Nanobody recognition of a HIT family protein from Flavobacteriales

An arginine, with its long stalk and positively charged tip, sits in a surface loop of the target, a HIT family protein from Flavobacteriales. Around it lie further loops and short stretches of helix, bearing both hydrophobic and polar side chains.

Target: MTSIFSKIVKNELNCFKIHEDKNHLAFLDIRPNTKGHTLCIPKKENDYIFDLSEKEFLDLMKFARIVAVGLKKVIDCSRIAISVVGLEINHTHIHLIPINSMDDLNFNYNVSFSEEEMKNIAEKIKDSISY

Starting nanobody: QVQLQESGGGLVQPGGSLRLSCAASGFQVWMYLMGWFRQAPGKEREFVAASDLYGGRTNYADSVKGRFTISTDNAKNTVYLQMNSLNSGDTAVYYCAAGSLAIRDTSKPEEYQYWGQGTQVTVSS

Here is the predicted structure of the unmutated complex.
């Protein structure tokens, strides 16, 4: 069964795109913990991250690092946290979360942004990577 | 301007089916928690179903589980409620609602920001 992230990759569902290469896509989480909360995914549908081959896993982590560096340039935060959970969506995704405290890692709390705000956030982050 | 417009209501016999539609304008349904509520005469508005497309949350009231299905057509910016095995207890005005994805209790009508005008469903023998 096709995951919602595979539908995003196929342009069947919208997203606030941040970055993309041949095998990977990054976009804003629409239920963000904090401003700039970003998801990095392999385009290949795979549920559990540790079922990826070593090369696939390392390539995904390299992609996530590129995005995290750009994210830190744009978002005012102490650091970017990295997390992999995967209990809600059966498609491997790395969370990149701008944080200032441990409370920012509480997935029971979300912040809201308008569609226009999300577009602006994504554009700024995208621009920070494209140089 | 935000607008939700329901359609598809009508008269149906017990055991029958109806599909309600909720067309949204002024916002994109994939950015919102979308819900269906209903209100029978003299009763409070009650939760029927809610879904967010990307968050993977789908919730149903106990009274409709297994009979009703909420779904979304993102290309048409439309949310549906497929209602099967209808009974007289399902007679009500059905309302489409939209709220923030940050909502934690999807069953509370006061949490939803936008509402349609409703469509009447009548189940009679």
């Amino acid at each position: 069964m096709t995951s919602i992230f595979s539908k995003i990759v196929k342009n069947e569902l919208n997203c606030f795109k941040i970055h993309e290469d041949k095998n990977h896509l990054a976009f804003l989480d629409i239920r963000p913990n904090t401003k700039g909360h970003t998801l990095c995914i392999p385009k290949k549908e795979n549920d559990y991250i540790f079922d990826l081959s070593e090369k696939e896993f390392l390539d995904l982590m390299k992609f996530a690092r590129i995005v995290a560096v750009g994210l830190k340039k744009v978002i005012d935060c102490s650091r970017i946290a990295i997390s992999v959970v995967g209990l809600e969506i059966n498609h491997t995704h790395i969370h990149l979360i701008p944080i200032n405290s441990m409370d920012d890692l509480n997935f029971n709390y979300n912040v809201s942004f308008s569609e226009e705000e999300m577009k602006n956030i994504a554009e700024k982050i995208k621009d920070s990577i494209s140089y | 301007q935000v607008q939700l417009q329901e359609s598809g209501g009508g008269l149906v016999q017990p055991g029958g089916s109806l599909r309600l539609s909720c067309a949204a304008s002024g916002f994109q349904v994939w950015m919102y928690l979308m819900g269906w509520f209903r209100q029978a005469p003299g009763k409070e508005r009650e939760f029927v179903a809610a879904s967010d497309l990307y968050g993977g949350r789908t919730n149903y009231a106990d009274s409709v589980k297994g009979r009703f299905t909420i779904s979304t057509d993102n290309a048409k910016n439309t949310v549906y409620l497929q209602m099967n095995s209808l009974n007289s207890g399902d007679t009500a005005v059905y309302y489409c609602a939209a709220g923030s994805l940050a909502i934690r209790d999807t069953s509370k009508p006061e949490e939803y920001q936008y509402w349609g005008q409703g469509t009447q469903v009548t189940v009679s023998s």

All structures and binding effects described here are predicted by computation, not measured in a laboratory. Each chain is numbered sequentially, without an antibody numbering scheme. Mutations are in the nanobody, mostly in its binding loops (CDR1 to CDR3), and the residues they contact belong to the target. Each mutant is made from and compared with the parent sequence, meaning the best design so far.

1. The mutation is D to P at position 52 in CDR2, where aspartate grazes target R31. Against the parent sequence, the mutant ranks lower for predicted binding. It yields no reliable structure, but proline may cost both a useful negative charge and backbone freedom.

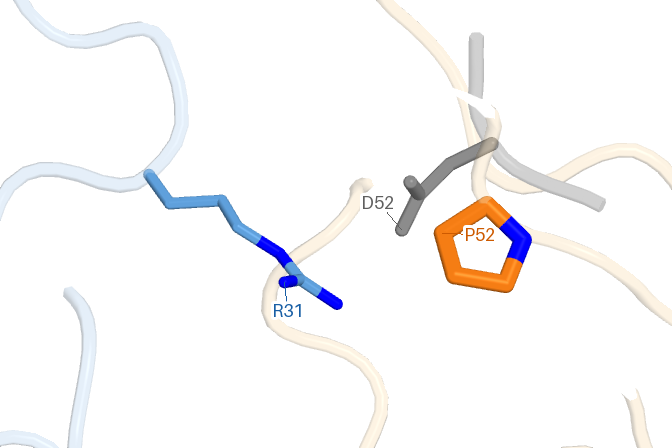
D to P at position 52 beside target R31, with the old side chain gray, the new one orange and target residues blue. These views use one predicted model apiece and draw its polar contacts as dashes; some don't hold up in repeat predictions, and the text doesn't count them.

2. R to K at position 104 replaces a CDR3 arginine that brushes target N108. With lysine in place, the modelled nanobody plausibly binds about the same, although its placement is uncertain. Keeping the charge at a marginal contact may change little. The parent sequence stays.

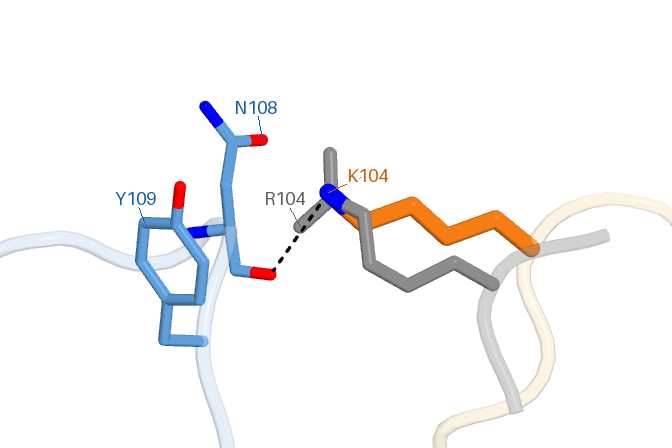
R to K at position 104, with target N108 and Y109.

3. L to I at position 33 alters a CDR1 residue with no lasting target contact. Upon this mutation, the complex is predicted to form more readily, and the mutant becomes the parent sequence. Isoleucine only grazes target R31, but the nanobody shifts. Its Q28 now packs and hydrogen-bonds with target N14, its W30 trades N14 and F16 for I4, and its M31 leaves E115. Branching nearer the backbone may help by reseating the loop.

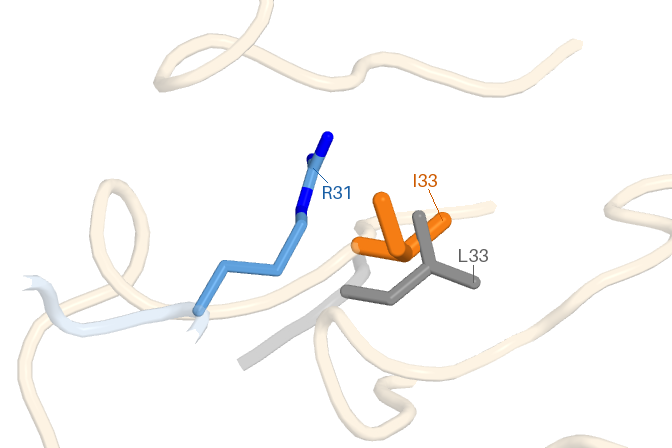
L to I at position 33, with target R31.

4. CDR3 receives S to N at position 100, I to L at position 103 and R to K at position 104. The serine hydrogen-bonds to target S112, the isoleucine has no regular partner, and the arginine skims N108. All told, predicted binding is essentially no different, and the parent sequence is retained. Asparagine merely brushes S112 and the other two make no lasting contact, suggesting that little depends on these side chains here.

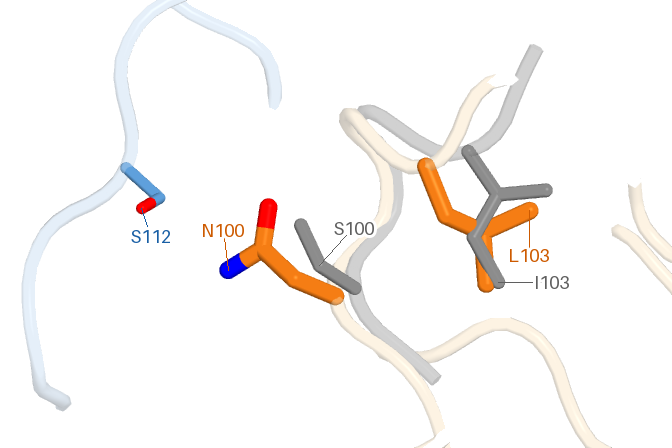
S to N at position 100 and I to L at position 103, with target S112.

5. Y to F at position 54 removes the hydroxyl from a CDR2 tyrosine that hydrogen-bonds to target D29 and lies against I30, R31 and I89. Beside the parent sequence, the mutant ranks far lower for predicted binding. No dependable complex emerges. Since the ring is preserved, the hydroxyl appears important, perhaps for satisfying polar groups within a largely hydrophobic patch.

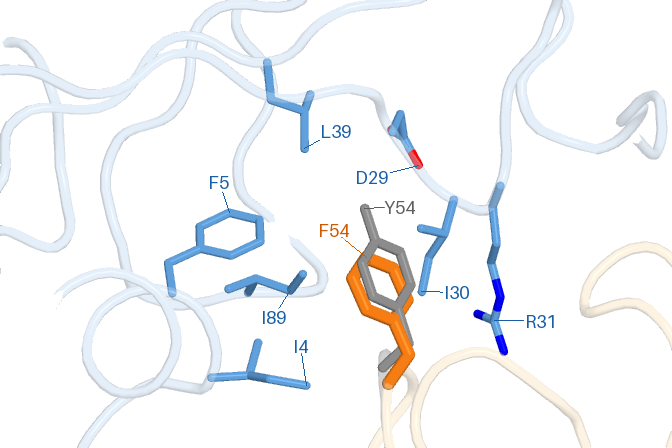
Y to F at position 54, among target residues including D29, I30, R31 and I89.

6. This mutant combines Q to R at position 28, D to M at position 52 and A to Y at position 102. The glutamine hydrogen-bonds to target N14, the aspartate now forms a salt bridge with R31, and the alanine grazes N110 and S112. So altered, the modelled nanobody plausibly binds much worse, and it cannot be placed with confidence. Losing the salt bridge would fit the proline result, but any of the mutations could be responsible.

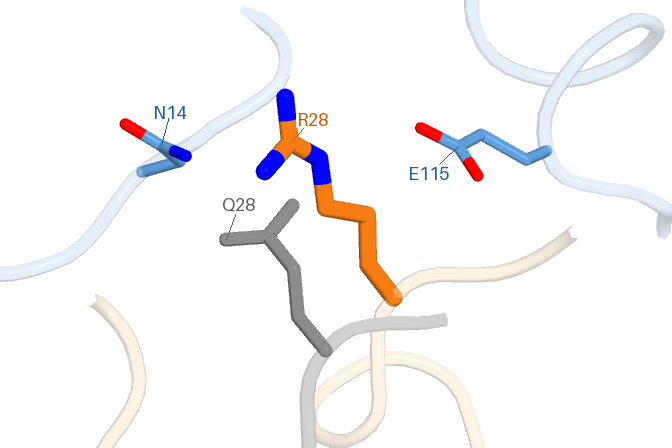
Q to R at position 28, with target N14 and E115.

7. The mutations are M to I at position 31, G to L at position 55 and L to K at position 101. Methionine rests on target F16 and I30, glycine skims R31, and leucine packs on I30 and R31, with a backbone hydrogen bond to the latter. Upon these changes, the complex is expected to form more readily, giving a new parent sequence. Isoleucine keeps methionine's partners and adds E115, the new leucine covers E88 and I89, and lysine makes no lasting contact. The nanobody's Y54 reaches target F5, its Q28 exchanges a hydrogen bond to N14 for one to E115, and its R57 is no longer near the like charge of target R31. Broader packing and less repulsion may both contribute, though no mutation is tested alone.

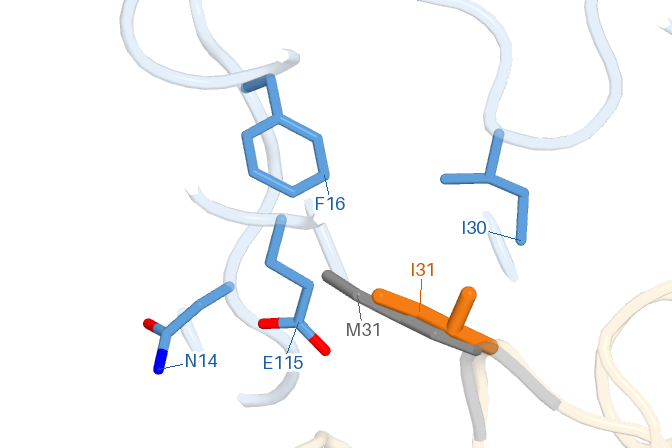
M to I at position 31, with target N14, F16, I30 and E115.

8. S to T at position 100 accompanies K to N at position 101. Serine lightly touches target S112, while lysine has no regular partner. Overall, the mutant is predicted to bind more strongly and becomes the parent sequence. Threonine still only grazes S112, and asparagine brushes N110, V111 and S112. Short, neutral side chains may suit this loop, but such faint contacts do not explain the gain.

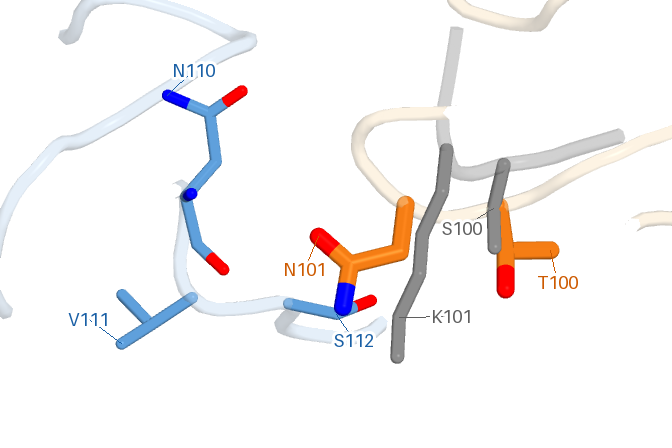
S to T at position 100 and K to N at position 101, with target N110, V111 and S112.

9. F to N at position 27 in CDR1 is paired with A to N at position 102. The old residues just touch target E115 and N110, respectively. Relative to the parent sequence, predicted binding ranks far lower, with no trustworthy structure. The slight contacts offer little explanation, although phenylalanine might support the shape of CDR1.

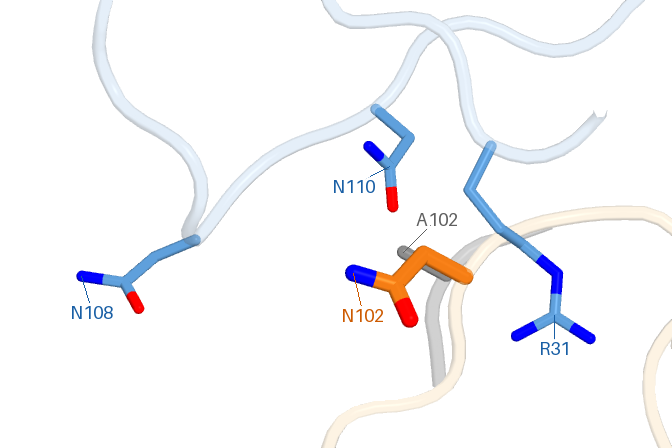
A to N at position 102, overlaid on the parent sequence's pose, with target R31, N108 and N110.

10. CDR1 receives I to R at position 31 and Y to F at position 32. Isoleucine packs against target F16, I30 and E115, and tyrosine skims R31 and E115. With both mutations, the modelled nanobody plausibly binds worse. The new arginine keeps F16 and I30 and hydrogen-bonds to the N14 backbone, while phenylalanine grazes only target R31. The nanobody's W30 gains contact with I4, but its Q28 loses its hydrogen bonds to E115. A long, charged side chain may fit poorly on this hydrophobic surface, though the missing hydroxyl could also matter.

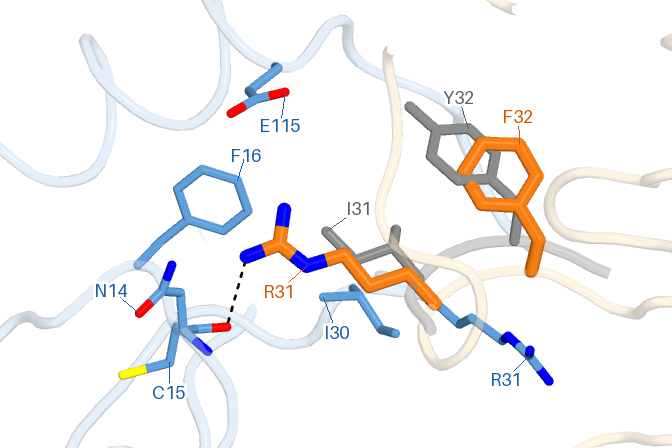
I to R at position 31 and Y to F at position 32, with target N14, F16, I30, R31 and E115.

11. This mutant carries F to Y at position 27, Y to F at position 54 and T to L at position 100. The original phenylalanine and threonine brush target E115 and S112, respectively; the tyrosine bonds to D29 and packs among F5, I30, R31 and I89. Upon mutation, the complex is predicted to form far less readily, and its geometry is unresolved. The change at position 54, damaging by itself earlier, could suffice.

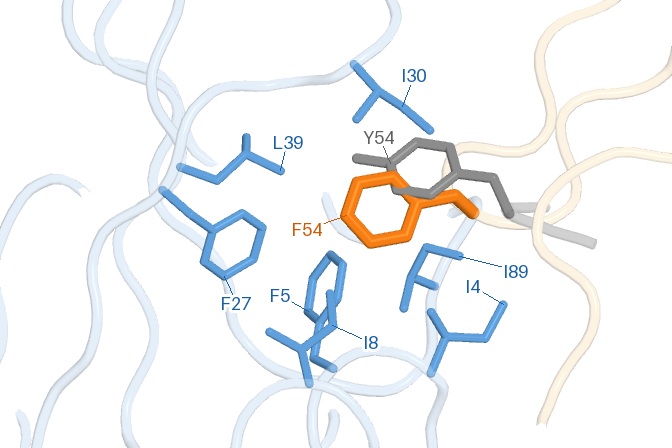
Y to F at position 54, among target residues including F5, I30 and I89.

12. I to T at position 33 joins N to D at position 101. Isoleucine grazes target R31, and asparagine skims N110, V111 and S112. Taken together, the mutations are expected to weaken binding greatly, and no reliable structure results. Threonine keeps the branching but loses hydrophobic bulk, while aspartate brings a charge to neutral partners. Either could be costly.

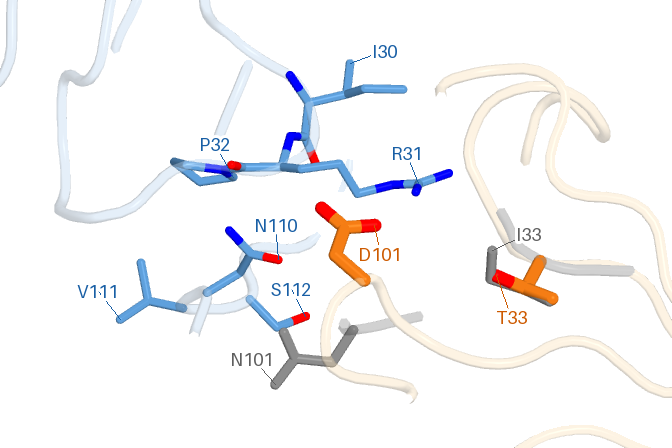
I to T at position 33 and N to D at position 101, overlaid on the parent sequence's pose, with target R31 and N110 to S112.

13. A to K at position 102 lengthens a side chain that only brushes target N110. The mutant ranks about equally with the parent sequence for predicted binding and is not kept. Lysine hydrogen-bonds to the F107 backbone and lies along N110, to which its own backbone also bonds. The cost of ordering and dehydrating a flexible, charged side chain may offset these contacts.

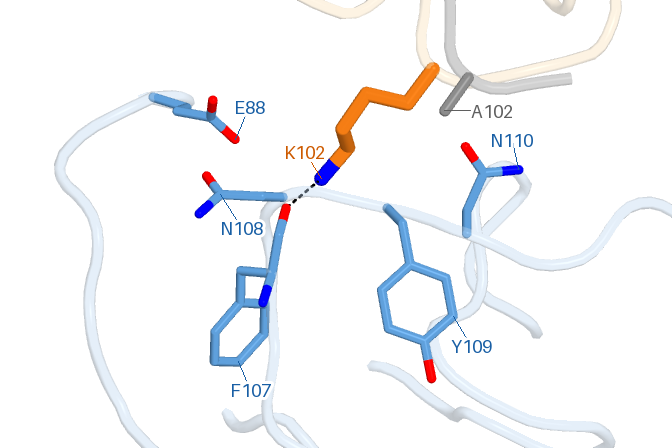
A to K at position 102, with target E88 and F107 to N110.

14. The mutations are F to D at position 27, Y to L at position 54 and L to F at position 55. Phenylalanine skims target E115, tyrosine bonds to D29 and packs among F5, I30, R31 and I89, and leucine covers E88 and I89. With these replaced, the modelled nanobody plausibly binds much worse and finds no convincing placement. Losing the tyrosine is a likely cause, possibly compounded by an acid near E115.

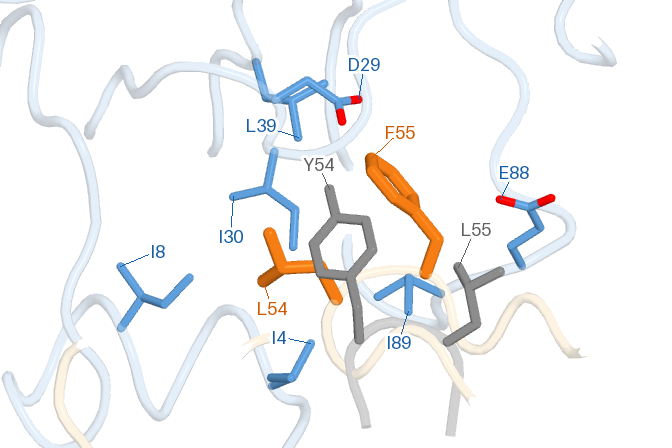
Y to L at position 54 and L to F at position 55, with target D29, I30, E88 and I89.

15. L to E at position 53 is combined with G to S at position 99 and A to K at position 102. Leucine grazes target I4, glycine has no regular partner, and alanine brushes N110. Upon these mutations, the complex is predicted to form far more readily, and the mutant becomes the parent sequence. Glutamate lightly touches I4 and K7, serine makes no lasting contact, and lysine repeats its earlier contacts while also packing on target R31. The nanobody's F27 settles against F16, S114 and E115, as its I31 leaves F16 and its Q28 loses its bonds to E115. Since lysine alone made little difference, the gain presumably needs at least one of the other mutations. Glutamate may complement target K7, and serine may stiffen CDR3.

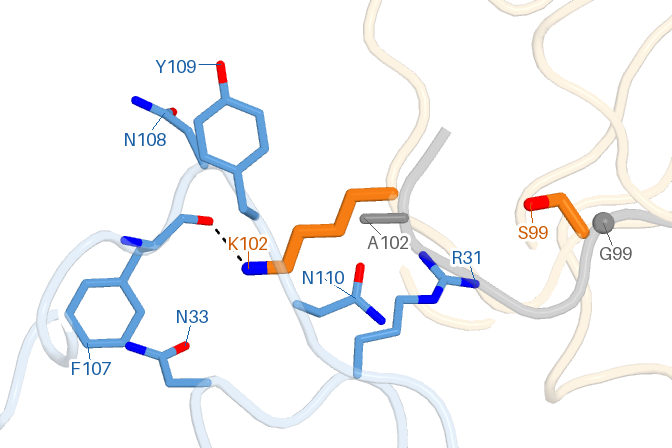
G to S at position 99 and A to K at position 102, with target R31, F107 and N110.

16. This mutant has F to G at position 27, Q to S at position 28 and Y to M at position 54. Phenylalanine packs against target F16, S114, E115 and M118, glutamine bonds to the N14 backbone, and tyrosine contacts I4, F5, I30, R31 and I89. All told, predicted binding is far weaker, with no credible structure. Removing both rings probably strips away much of the packing, though the individual effects cannot be separated.

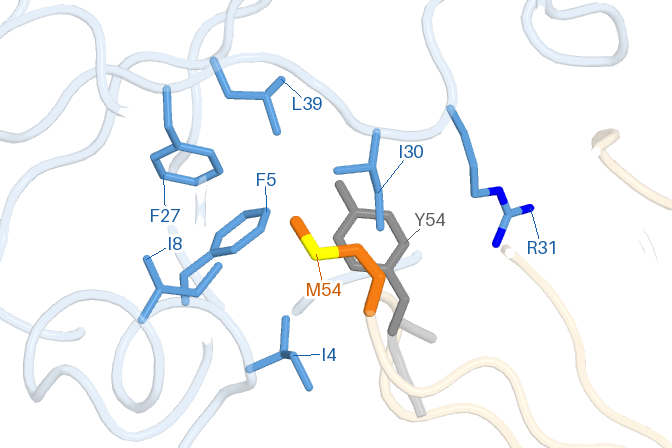
Y to M at position 54, among target residues including I4, F5, I30 and R31.

17. I to H at position 31 replaces a residue that rests on target I30 and bonds through its backbone to target R31. Compared with the parent sequence, the mutant ranks lower for predicted binding. Histidine preserves those contacts, reaches F16 and hydrogen-bonds to E115, and the nanobody's T100 gains a backbone bond to S112. However, the nanobody's F27 loses F16, S114 and M118. Histidine seems to displace packing worth more than the added bonds.

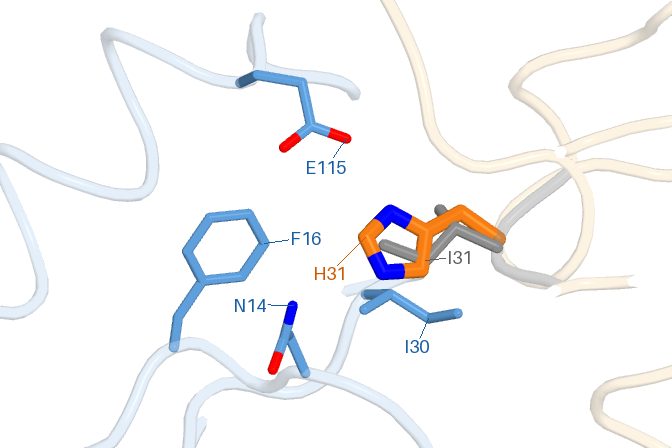
I to H at position 31, with target N14, F16, I30 and E115.

Mutant 15 is the best design overall, with a confidently modelled interface and far better predicted binding than the starting nanobody. It accumulates the mutations of mutants 3, 7, 8 and 15.

Final nanobody: QVQLQESGGGLVQPGGSLRLSCAASGFQVWIYIMGWFRQAPGKEREFVAASDEYLGRTNYADSVKGRFTISTDNAKNTVYLQMNSLNSGDTAVYYCAASTNKIRDTSKPEEYQYWGQGTQVTVSS

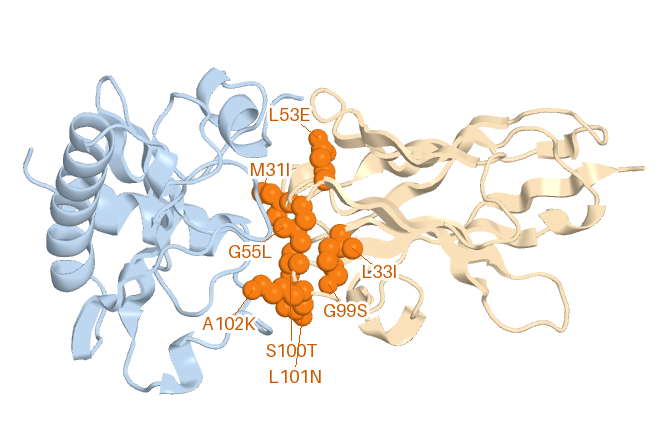
The final complex, with the target pale blue, the nanobody pale orange and side chains that differ from the start as orange spheres.

The predictions favor a binder that surrounds target I30 and R31. Nanobody D52 supplies the opposing charge, I31 and I33 provide branched hydrophobic packing, and Y54 reaches across to target I4, F5 and I89. Tyrosine is preferred even though its bond to D29 is absent from the final model. Around this core, the nanobody's aromatic F27 covers target F16 and M118, its W30 covers I4, I8 and L13, and its L55 covers E88 and I89, while its Q28 bonds to the N14 backbone.

Along target F107 to S112, the favored design offers hydrogen bonds from neutral T100 and N101 and the longer K102, whose benefit appears only alongside E53 and S99. The predictions argue against replacing Y54 or D52, putting a large polar residue at position 31 and, less certainly, disturbing F27. Added hydrogen bonds do not appear to repay the loss of established packing.